Substitutions in a minibinder against spermidine synthase

The target is spermidine synthase from Mesangiospermae.

Target sequence: MEHDAGRGLDNLKTMDGKESENAHANGSNNAVVVPNCCLKARVYDPELEANCHSTVVSGWFSQPPRPSSDEKERVLYFNNPMWPGEAHSLKVEKTLFKGKSEFQEVLVFESASYGKVLVLDGIVQLTEKDECAYQEMIAHLPLCSIKSPKNVLVVGGGDGGVLREISRHSSVELIDICEIDKMVIDVSKKFFPDLAVGFEDPRVNLHVGDAVEFLRNTPEGKYDAIIVDSSDPVGPAQELVEKPFFATLARALRPGGVLCNMAESMWLHTHLIQDMISICRETFSTVHYAWASVPTYPSGVIGFLLCSTEGPPVDFKHPVNPIEKLEGALQHQRELRFYNSEMHEAAFALPSFVRREVSCLRDVPPTEGVKL

Starting binder sequence: MVKIPVFAMIDGEIREVTAEIAESQIDEDDDLDFYIYDENGPLDLTPKELENVLEVAEDNVRLLR

Computed backbone of the complex, before any changes:
């Protein structure tokens, strides 16, 4: 069995697989090989590089289109921006909804491989296939870390997925959610019922509005846990990454209460992660960084900050309430697809460079030239 | 005629409408003529509502080509 099996050559089809070296021949119909220009991608001539083979279009490498004779090579892709110089393309099977709220542009489409996709301001927010990784991790990391959470606040989370996951916890008596963009809620109820089912829980109290204003009016110590499912540092979410906001969150938490805040990927914007850790350490007695794989998120990874206020100690790394032992949690109307107690503990296993950066800020006493 | 289902925000609610187009226009690159209606007949859409419907319909026409 030979070469064209689809390794680095998945985008190159044609042969019955015996003549990998002959694709260089003029007018060759017999073999597909990786051109030498692709093996030596560093050339001074951008025009030559752009023309070296069909998978390089405008300086991007992409999966080649289908043969065009009868199908016209008319394929629609959504290009999810990731960071400068990288994008992730999702093949679109059908566009379902486009609109613009007061706050952002909203797109819903059906993808070839990930089910329905929600896009806000051109950035993928979730897909039906991998939303479970994010939603389950951000909800259960904090909730399984404390003994009997009763009052929970969700900031953002207008798709309902976090609410769905919180609903698995029978100890919870009150679920407040503050989402600023009603269109996100409406779109999610229409197109993402497996997430929006979270709004059907009778413990849920929906507030459509600004989280900063909501928290200003929140009694001190009201919540056992707060989950912040909004980390866009621009626009309406700008205040949600500033020091006054974290102080407001800490005030709304009981002693020993917990915060789980969506954080950036360890592969992207590490300075933002470092800044958030520094801010959180001024307010919270314990700060940890965890992560999960989410294939359609930039870099395929998302981070979480786990924080607790001064009070009864919280060991975020070892769930005090393993979800496998919670009454009714696994019998919930939706299957638990990603989170389990082993995944909980593994989420705190950090790459060496991340461990160095987080450890350096948390535990290092002041040294010459450094003040805490 | 080809019928393309479209969801859009209309009068503050997400509603399904039909964008209908002649088969002869599917391969055209410019200004597609859609007839837009729902179960109650033709719709009187605001310019913003119409723009959102047409953008979805045009994407889905590209998928038919």
């Amino acid at each position: 069995m030979e070469h064209d099996a689809g390794r680095g050559l998945d985008n190159l089809k044609t042969m019955d697989g015996k003549e990998s070296e002959n694709a260089h021949a003029n007018g060759s119909n017999n073999a597909v090989v990786v051109p030498n220009c692709c093996l030596k991608a560093r050339v001074y001539d951008p025009e030559l590089e752009a023309n070296c083979h069909s998978t390089v279009v405008s300086g991007w490498f992409s999966q080649p289109p289908r043969p065009s004779s009868d199908e016209k090579e008319r394929v629609l892709y959504f290009n999810n921006p990731m960071w400068p110089g990288e994008a992730h393309s999702l093949k679109v099977e059908k566009t379902l909804f486009k609109g613009k709220s007061e706050f952002q542009e909203v797109l819903v489409f059906e993808s070839a491989s990930y089910g329905k996709v929600l896009v806000l301001d051109g950035i993928v927010q979730l897909t039906e296939k991998d939303e479970c990784a994010y939603q389950e991790m951000i909800a259960h990391l904090p909730l399984c870390s404390i003994k009997s959470p009763k009052n929970v606040l969700v900031v953002g989370g207008g798709d309902g997925g976090v609410l769905r996951e919180i609903s698995r916890h029978s100890s919870v008596e009150l679920i407040d959610i503050c989402e600023i963009d009603k269109m996100v809620i409406d779109v999610s109820k229409k197109f993402f019922p497996d997430l929006a089912v979270g709004f059907e829980d009778p413990r849920v109290n929906l507030h459509v509005g600004d989280a900063v204003e909501f928290l200003r009016n929140t009694p001190e110590g009201k919540y056992d846990a707060i989950i912040v499912d909004s980390s866009d540092p621009v626009g309406p979410a700008q205040e949600l990454v500033e020091k006054p906001f974290f102080a407001t969150l800490a005030r709304a938490l009981r002693p020993g209460g917990v915060l789980c805040n969506m954080a950036e990927s360890m592969w992207l914007h590490t300075h933002l992660i470092q800044d958030m850790i520094s801010i959180c350490r001024e307010t919270f007695s314990t700060v940890h960084y965890a992560w999960a794989s989410v294939p359609t998120y930039p870099s395929g990874v998302i981070g979480f900050l786990l924080c607790s206020t001064e009070g009864p100690p919280v060991d975020f790394k070892h769930p005090v309430n393993p979800i496998e032992k919670l009454e009714g949690a696994l019998q919930h109307q939706r299957e638990l697809r990603f989170y389990n107690s082993e995944m909980h503990e593994a989420a705190f296993a950090l790459p060496s460079f991340v461990r160095r950066e987080v450890s350096c800020l948390r535990d290092v006493p002041p040294t010459e030239g450094v003040k805490l | 005629m080809v019928k393309i289902p479209v969801f859009a925000m209309i009068d503050g609610e997400i509603r399904e409408v039909t964008a209908e187009i002649a088969e002869s226009q599917i391969d055209e690159d410019d200004d597609l003529d859609f007839y837009i209606y729902d179960e109650n007949g033709p719709l009187d859409l605001t310019p913003k509502e119409l723009e959102n419907v047409l953008e979805v319909a045009e994407d889905n026409v590209r998928l038919l080509r």

All structures and binding outcomes described here are computational estimates, and none has been measured.

1. The binder substitution Phe7Arg is predicted to weaken binding greatly. In the starting design, Phe7 sits in the first strand, where its backbone hydrogen-bonds to that of target Leu96 and its ring rests against target Lys190 and Phe191. The mutant cannot be placed reliably on the target, so its contacts are unknown. A charged group is probably a poor replacement for a ring lying against phenylalanine and the hydrocarbon part of lysine. The starting sequence remains the working design.

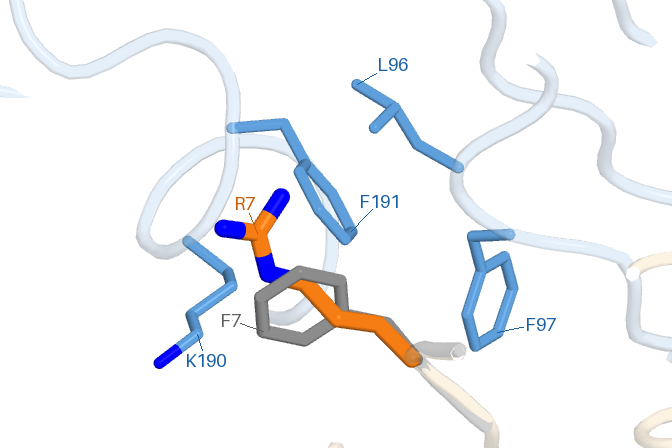
Phe7Arg is overlaid on the earlier design's pose, with the old side chain in gray, the new one in orange, and target Leu96, Phe97, Lys190 and Phe191 in blue. These views use one predicted model apiece and draw its polar contacts as dashes; only those that persist from model to model count as bonds in the text.

2. The mutant combining Phe7Glu and Asn60Asp is predicted to bind much worse. It lacks both the ring at position 7 and the helix asparagine that hydrogen-bonds to the backbone of target Thr95, and it yields no dependable model of the complex. Glutamate offers little nonpolar surface, and the aspartate side chain cannot donate a hydrogen bond as an amide can. Either change could contribute, and neither is kept.

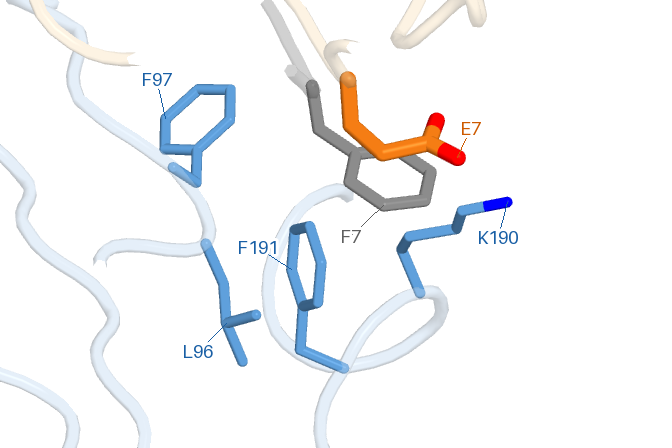
Phe7Glu is shown with target Leu96, Phe97, Lys190 and Phe191.

3. Together, Arg15Ile and Asp31Gly are predicted to strengthen binding. Position 15 is in the binder's second strand and position 31 in a loop, and neither touches the target consistently before or after. Elsewhere, binder Leu63 gains a contact with target Lys94, while binder Glu55 loses its packing against target Lys98. Isoleucine suits strands and glycine eases turns, so an effect on the binder's own shape is possible, but the contacts do not establish a cause or single out either substitution. Both enter the working design.

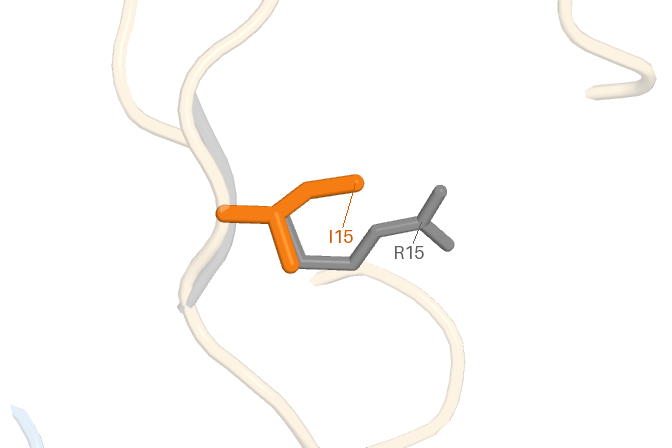
Arg15Ile is shown with the old binder overlaid on the new pose and no target residue near enough to draw.

4. Asp27Asn leaves predicted binding about the same. This loop aspartate forms a salt bridge with target Arg74 in the starting complex, but it has no lasting partner in the working design, and asparagine finds none either. Its negative charge therefore appears dispensable in this background. The working design keeps Asp27.

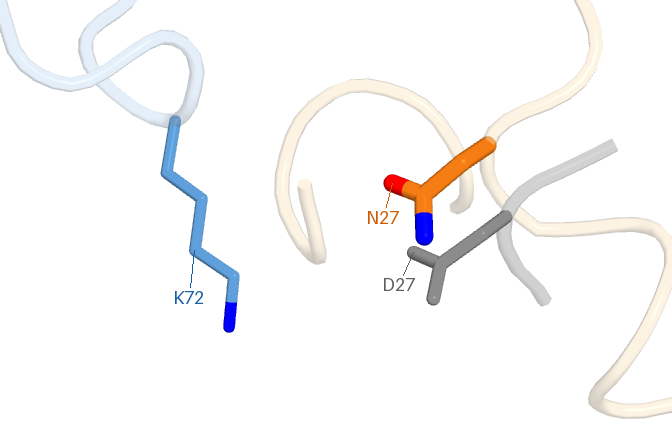
Asp27Asn is shown with target Lys72.

5. With Ile14Tyr, the design is predicted to bind far worse. Ile14 projects from the second strand into a patch formed by target Phe97, Asp186, Val187, Lys190 and Phe191, where a target strand meets a helix. No trustworthy placement emerges for the mutant. The likely difficulty is that a site suited to a compact, branched hydrocarbon cannot accommodate a longer, rigid ring with a polar tip. Ile14 is retained.

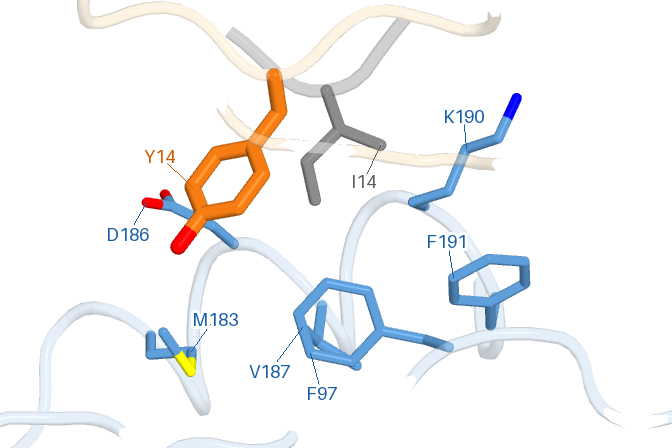
Ile14Tyr is shown among target Phe97, Met183, Asp186, Val187, Lys190 and Phe191.

6. The paired first-strand substitutions Phe7Thr and Ala8Thr are predicted to weaken binding. Thr7 still reaches target Lys190 and Phe191, but the backbone hydrogen bond to target Leu96 is gone. Position 8 only grazes target Phe97 as either residue. Binder Met9 gains a contact with target Asp186, whereas binder Ile14 loses target Phe97 and Phe191. Removing the large ring may loosen the neighbouring hydrophobic packing, although a contribution from Thr8 cannot be excluded. The pair is not carried forward.

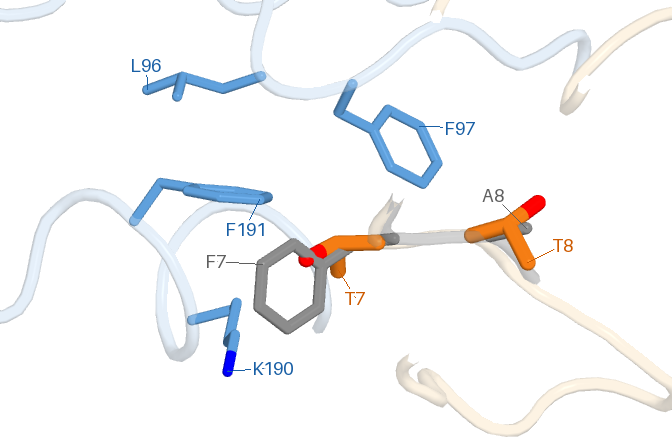
Phe7Thr and Ala8Thr are shown with target Leu96, Phe97, Lys190 and Phe191, with the old binder overlaid on the new pose.

7. The Asn52Ala mutant is predicted to bind about as well as the working design. Asn52, in the binder's helix, lies against target Lys98, which the shorter alanine hardly reaches. Meanwhile, binder Phe7 picks up target Phe97 and binder Leu63 picks up target Val92. Either the asparagine contact is worth little or these gains offset its loss. The substitution is set aside.

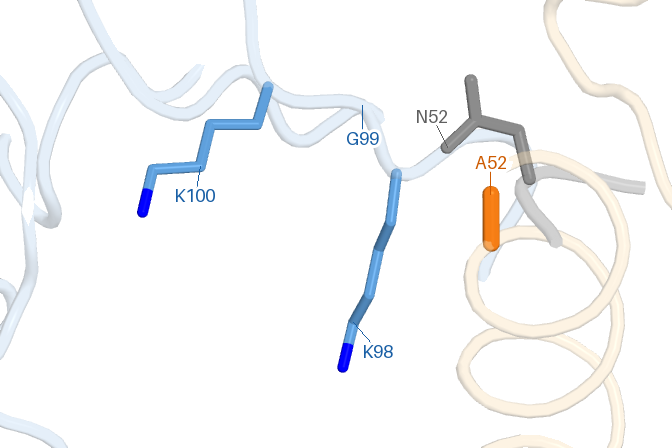
Asn52Ala is shown beside target Lys98, Gly99 and Lys100.

8. Asn52Glu is predicted to strengthen binding. Where asparagine lies against target Lys98, glutamate contacts target Gly99 and hydrogen-bonds to the backbone of target Lys100, and the binder shifts on the target. The longer side chain plausibly brings a good acceptor within reach of a backbone amide, a bond that neither asparagine nor alanine makes here. A negative charge may also suit this lysine-rich strand. Glu52 joins the working design.

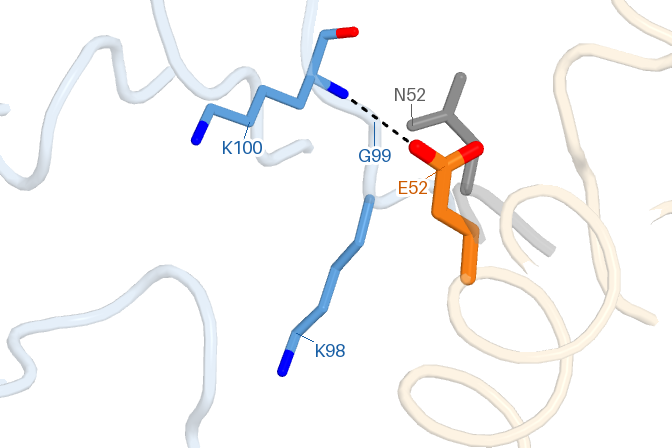
Asn52Glu is shown beside target Lys98, Gly99 and Lys100.

9. Predicted binding is essentially unchanged by Glu55Asp. Glu55, in the helix, makes only glancing contact with target Glu21 and Lys98. Aspartate keeps the charge on a shorter side chain and settles against Lys98 as the binder's placement shifts. The closer contact brings no evident net benefit, and Glu55 stays.

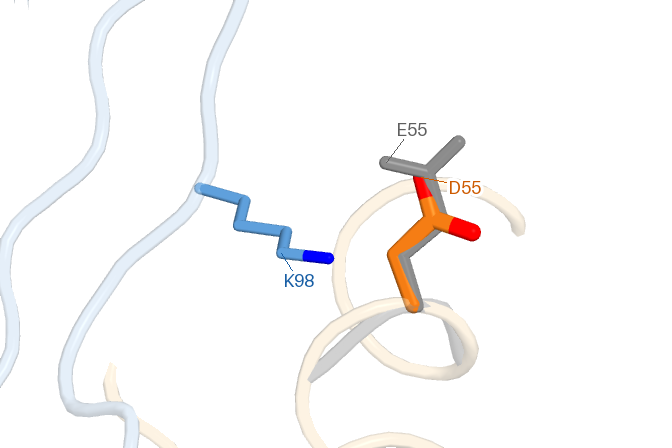
Glu55Asp is shown with target Lys98, with the old binder overlaid on the new pose.

10. The Val6Phe mutant is predicted to bind better. Val6, in the first strand, just brushes target Leu96, and phenylalanine touches target Thr95 and Leu96 only lightly, so direct packing explains little. However, the binder repositions, and the backbone of its Pro5 gains a hydrogen bond to target Lys94. The larger residue may act indirectly, by extending the pairing between the binder and target strands. Phe6 is carried forward in the working design.

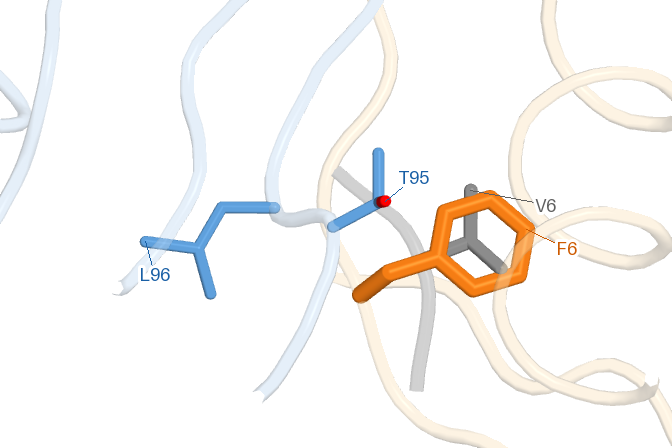
Val6Phe is shown with target Thr95 and Leu96, with the old binder overlaid on the new pose.

11. Phe7Leu is predicted to weaken binding severely. Leucine keeps the contact with target Phe191 but loses both target Lys190 and the backbone hydrogen bond to target Leu96. Binder Ile14 also parts from target Phe97 and Phe191, as it does in the double threonine mutant. Hydrophobicity alone thus seems insufficient at position 7, where the broad, flat ring may seat both binder strands against the target. The working design keeps Phe7.

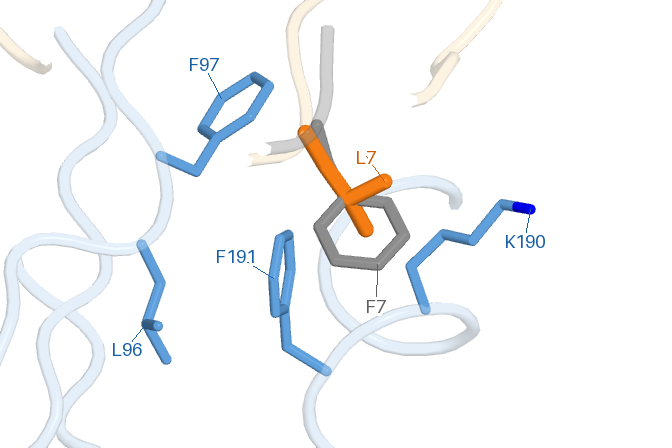
Phe7Leu is shown with target Leu96, Phe97, Lys190 and Phe191.

12. Arg62Ala makes no appreciable difference to predicted binding. Arg62, late in the binder's helix, lies against target Arg74, which brings like charges close together. Alanine removes that repulsion but also gives up nearly all of the contact. The two effects may cancel, or both may be small. Arg62 remains in place.

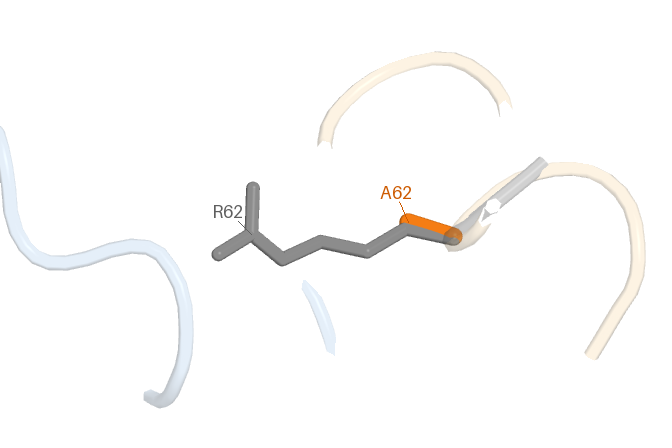
Arg62Ala is shown with the old binder overlaid on the new pose and no target residue near enough to draw.

13. With Asp59His, the design is predicted to bind worse. Asp59 extends from the helix to touch target Thr95 and form a salt bridge with target Lys98. Histidine, bulkier and mostly neutral, only skims target Leu76 and Thr95. Binder Glu55 takes over the salt bridge to Lys98, while binder Val56 loses its contact with target Phe97. Because the replacement bridge does not make up the loss, the location of the charge and the fit of the helix probably both matter. Asp59 is retained.

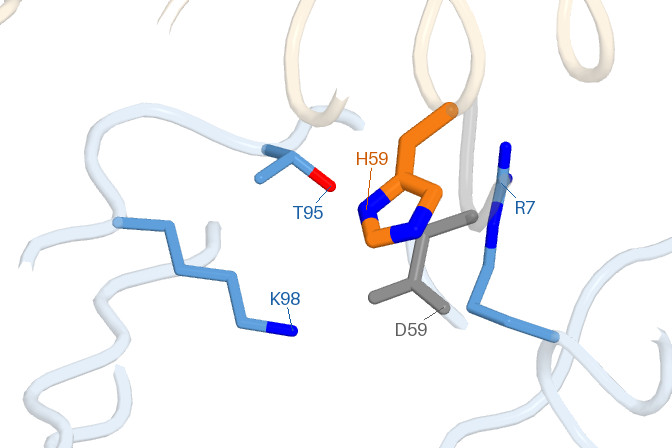
Asp59His is shown with the target's Arg7, Thr95 and Lys98.

14. The Glu55Ala mutant is predicted to bind much as the working design does. Glutamate and alanine alike make only marginal contact with target Lys98. Taken with Glu55Asp, this suggests that an acid at binder position 55 adds little while Asp59 already pairs with that lysine. The working design is unchanged.

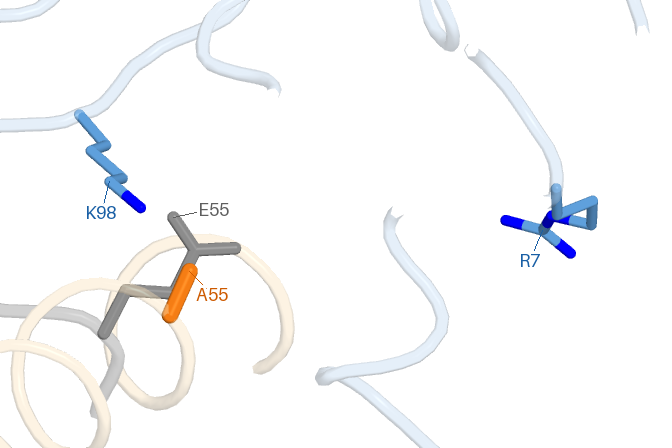
Glu55Ala is shown with the target's Arg7 and Lys98.

15. Phe7Gln is predicted to weaken binding by a wide margin. Glutamine preserves the backbone hydrogen bond to target Leu96 and still meets target Lys190 and Phe191, but the binder moves and its Ile14 loses Phe191. These modest changes do not fully explain so large an effect. A flexible, polar amide presumably gains much less than an aromatic ring from touching the same surface. The substitution is dropped.

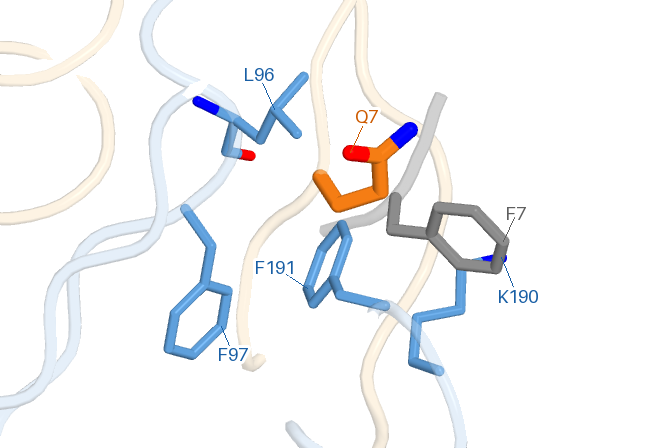
Phe7Gln is shown with target Leu96, Phe97, Lys190 and Phe191.

16. Phe7Arg, now made in the current working design, is again predicted to bind far worse. Phe7 still joins the binder to target Leu96, Lys190 and Phe191 in this background, and with arginine the complex cannot be modelled with confidence. The substitutions adopted since the first mutant apparently do not compensate for replacing the ring. Phe7 stays.

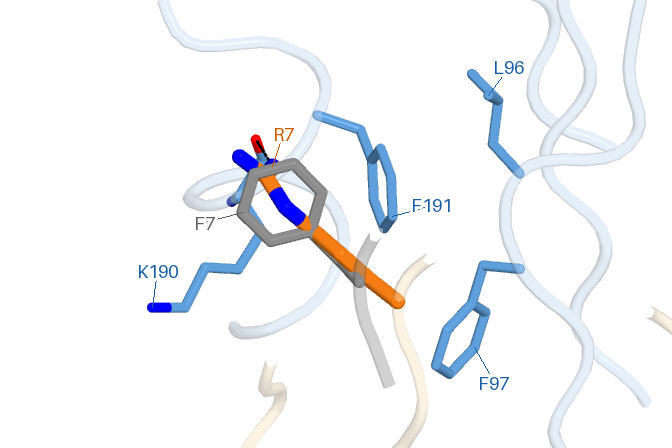
Phe7Arg is shown with target Leu96, Phe97, Lys190 and Phe191.

The best design overall is mutant 10, which carries Val6Phe, Arg15Ile, Asp31Gly and Asn52Glu. Its interface is modelled with confidence, and it is predicted to bind far better than the starting design.

Final binder sequence: MVKIPFFAMIDGEIIEVTAEIAESQIDEDDGLDFYIYDENGPLDLTPKELEEVLEVAEDNVRLLR

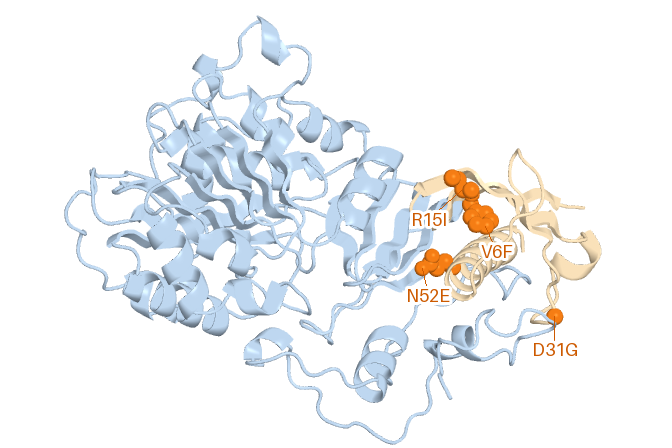
The whole final complex is shown with the target in pale blue, the binder in pale orange and the side chains that differ from the start as orange spheres.

The predictions favor a binder that covers the hydrophobic patch around target Phe97 and Phe191 and hydrogen-bonds along the target strand from Lys94 to Lys100. On the binder's strands, the patch calls for an aromatic ring at position 7, where no tested replacement matches phenylalanine, and a compact hydrophobic residue such as isoleucine at position 14. Binder Met9, which is never varied, adds contact with target Phe97 and Met183. The backbones of binder Pro5 and Phe7 bond to target Lys94 and Leu96, respectively, and phenylalanine is preferred to valine at the position between them.

On the binder's helix, the predictions favor well-placed acids: Glu52 reaching the backbone of target Lys100, and Asp59 pairing with target Lys98. The final model also has binder Val56 and Leu63 lying along the target strand, and binder Lys48 and Asn60 hydrogen-bonding to its backbone, although none of these is tested alone. Binder positions 27, 55 and 62 tolerate the substitutions tried without benefiting from them. The changes to avoid are charged, polar or smaller aliphatic residues at position 7, a bulky tyrosine at position 14, and histidine in place of the acid at position 59.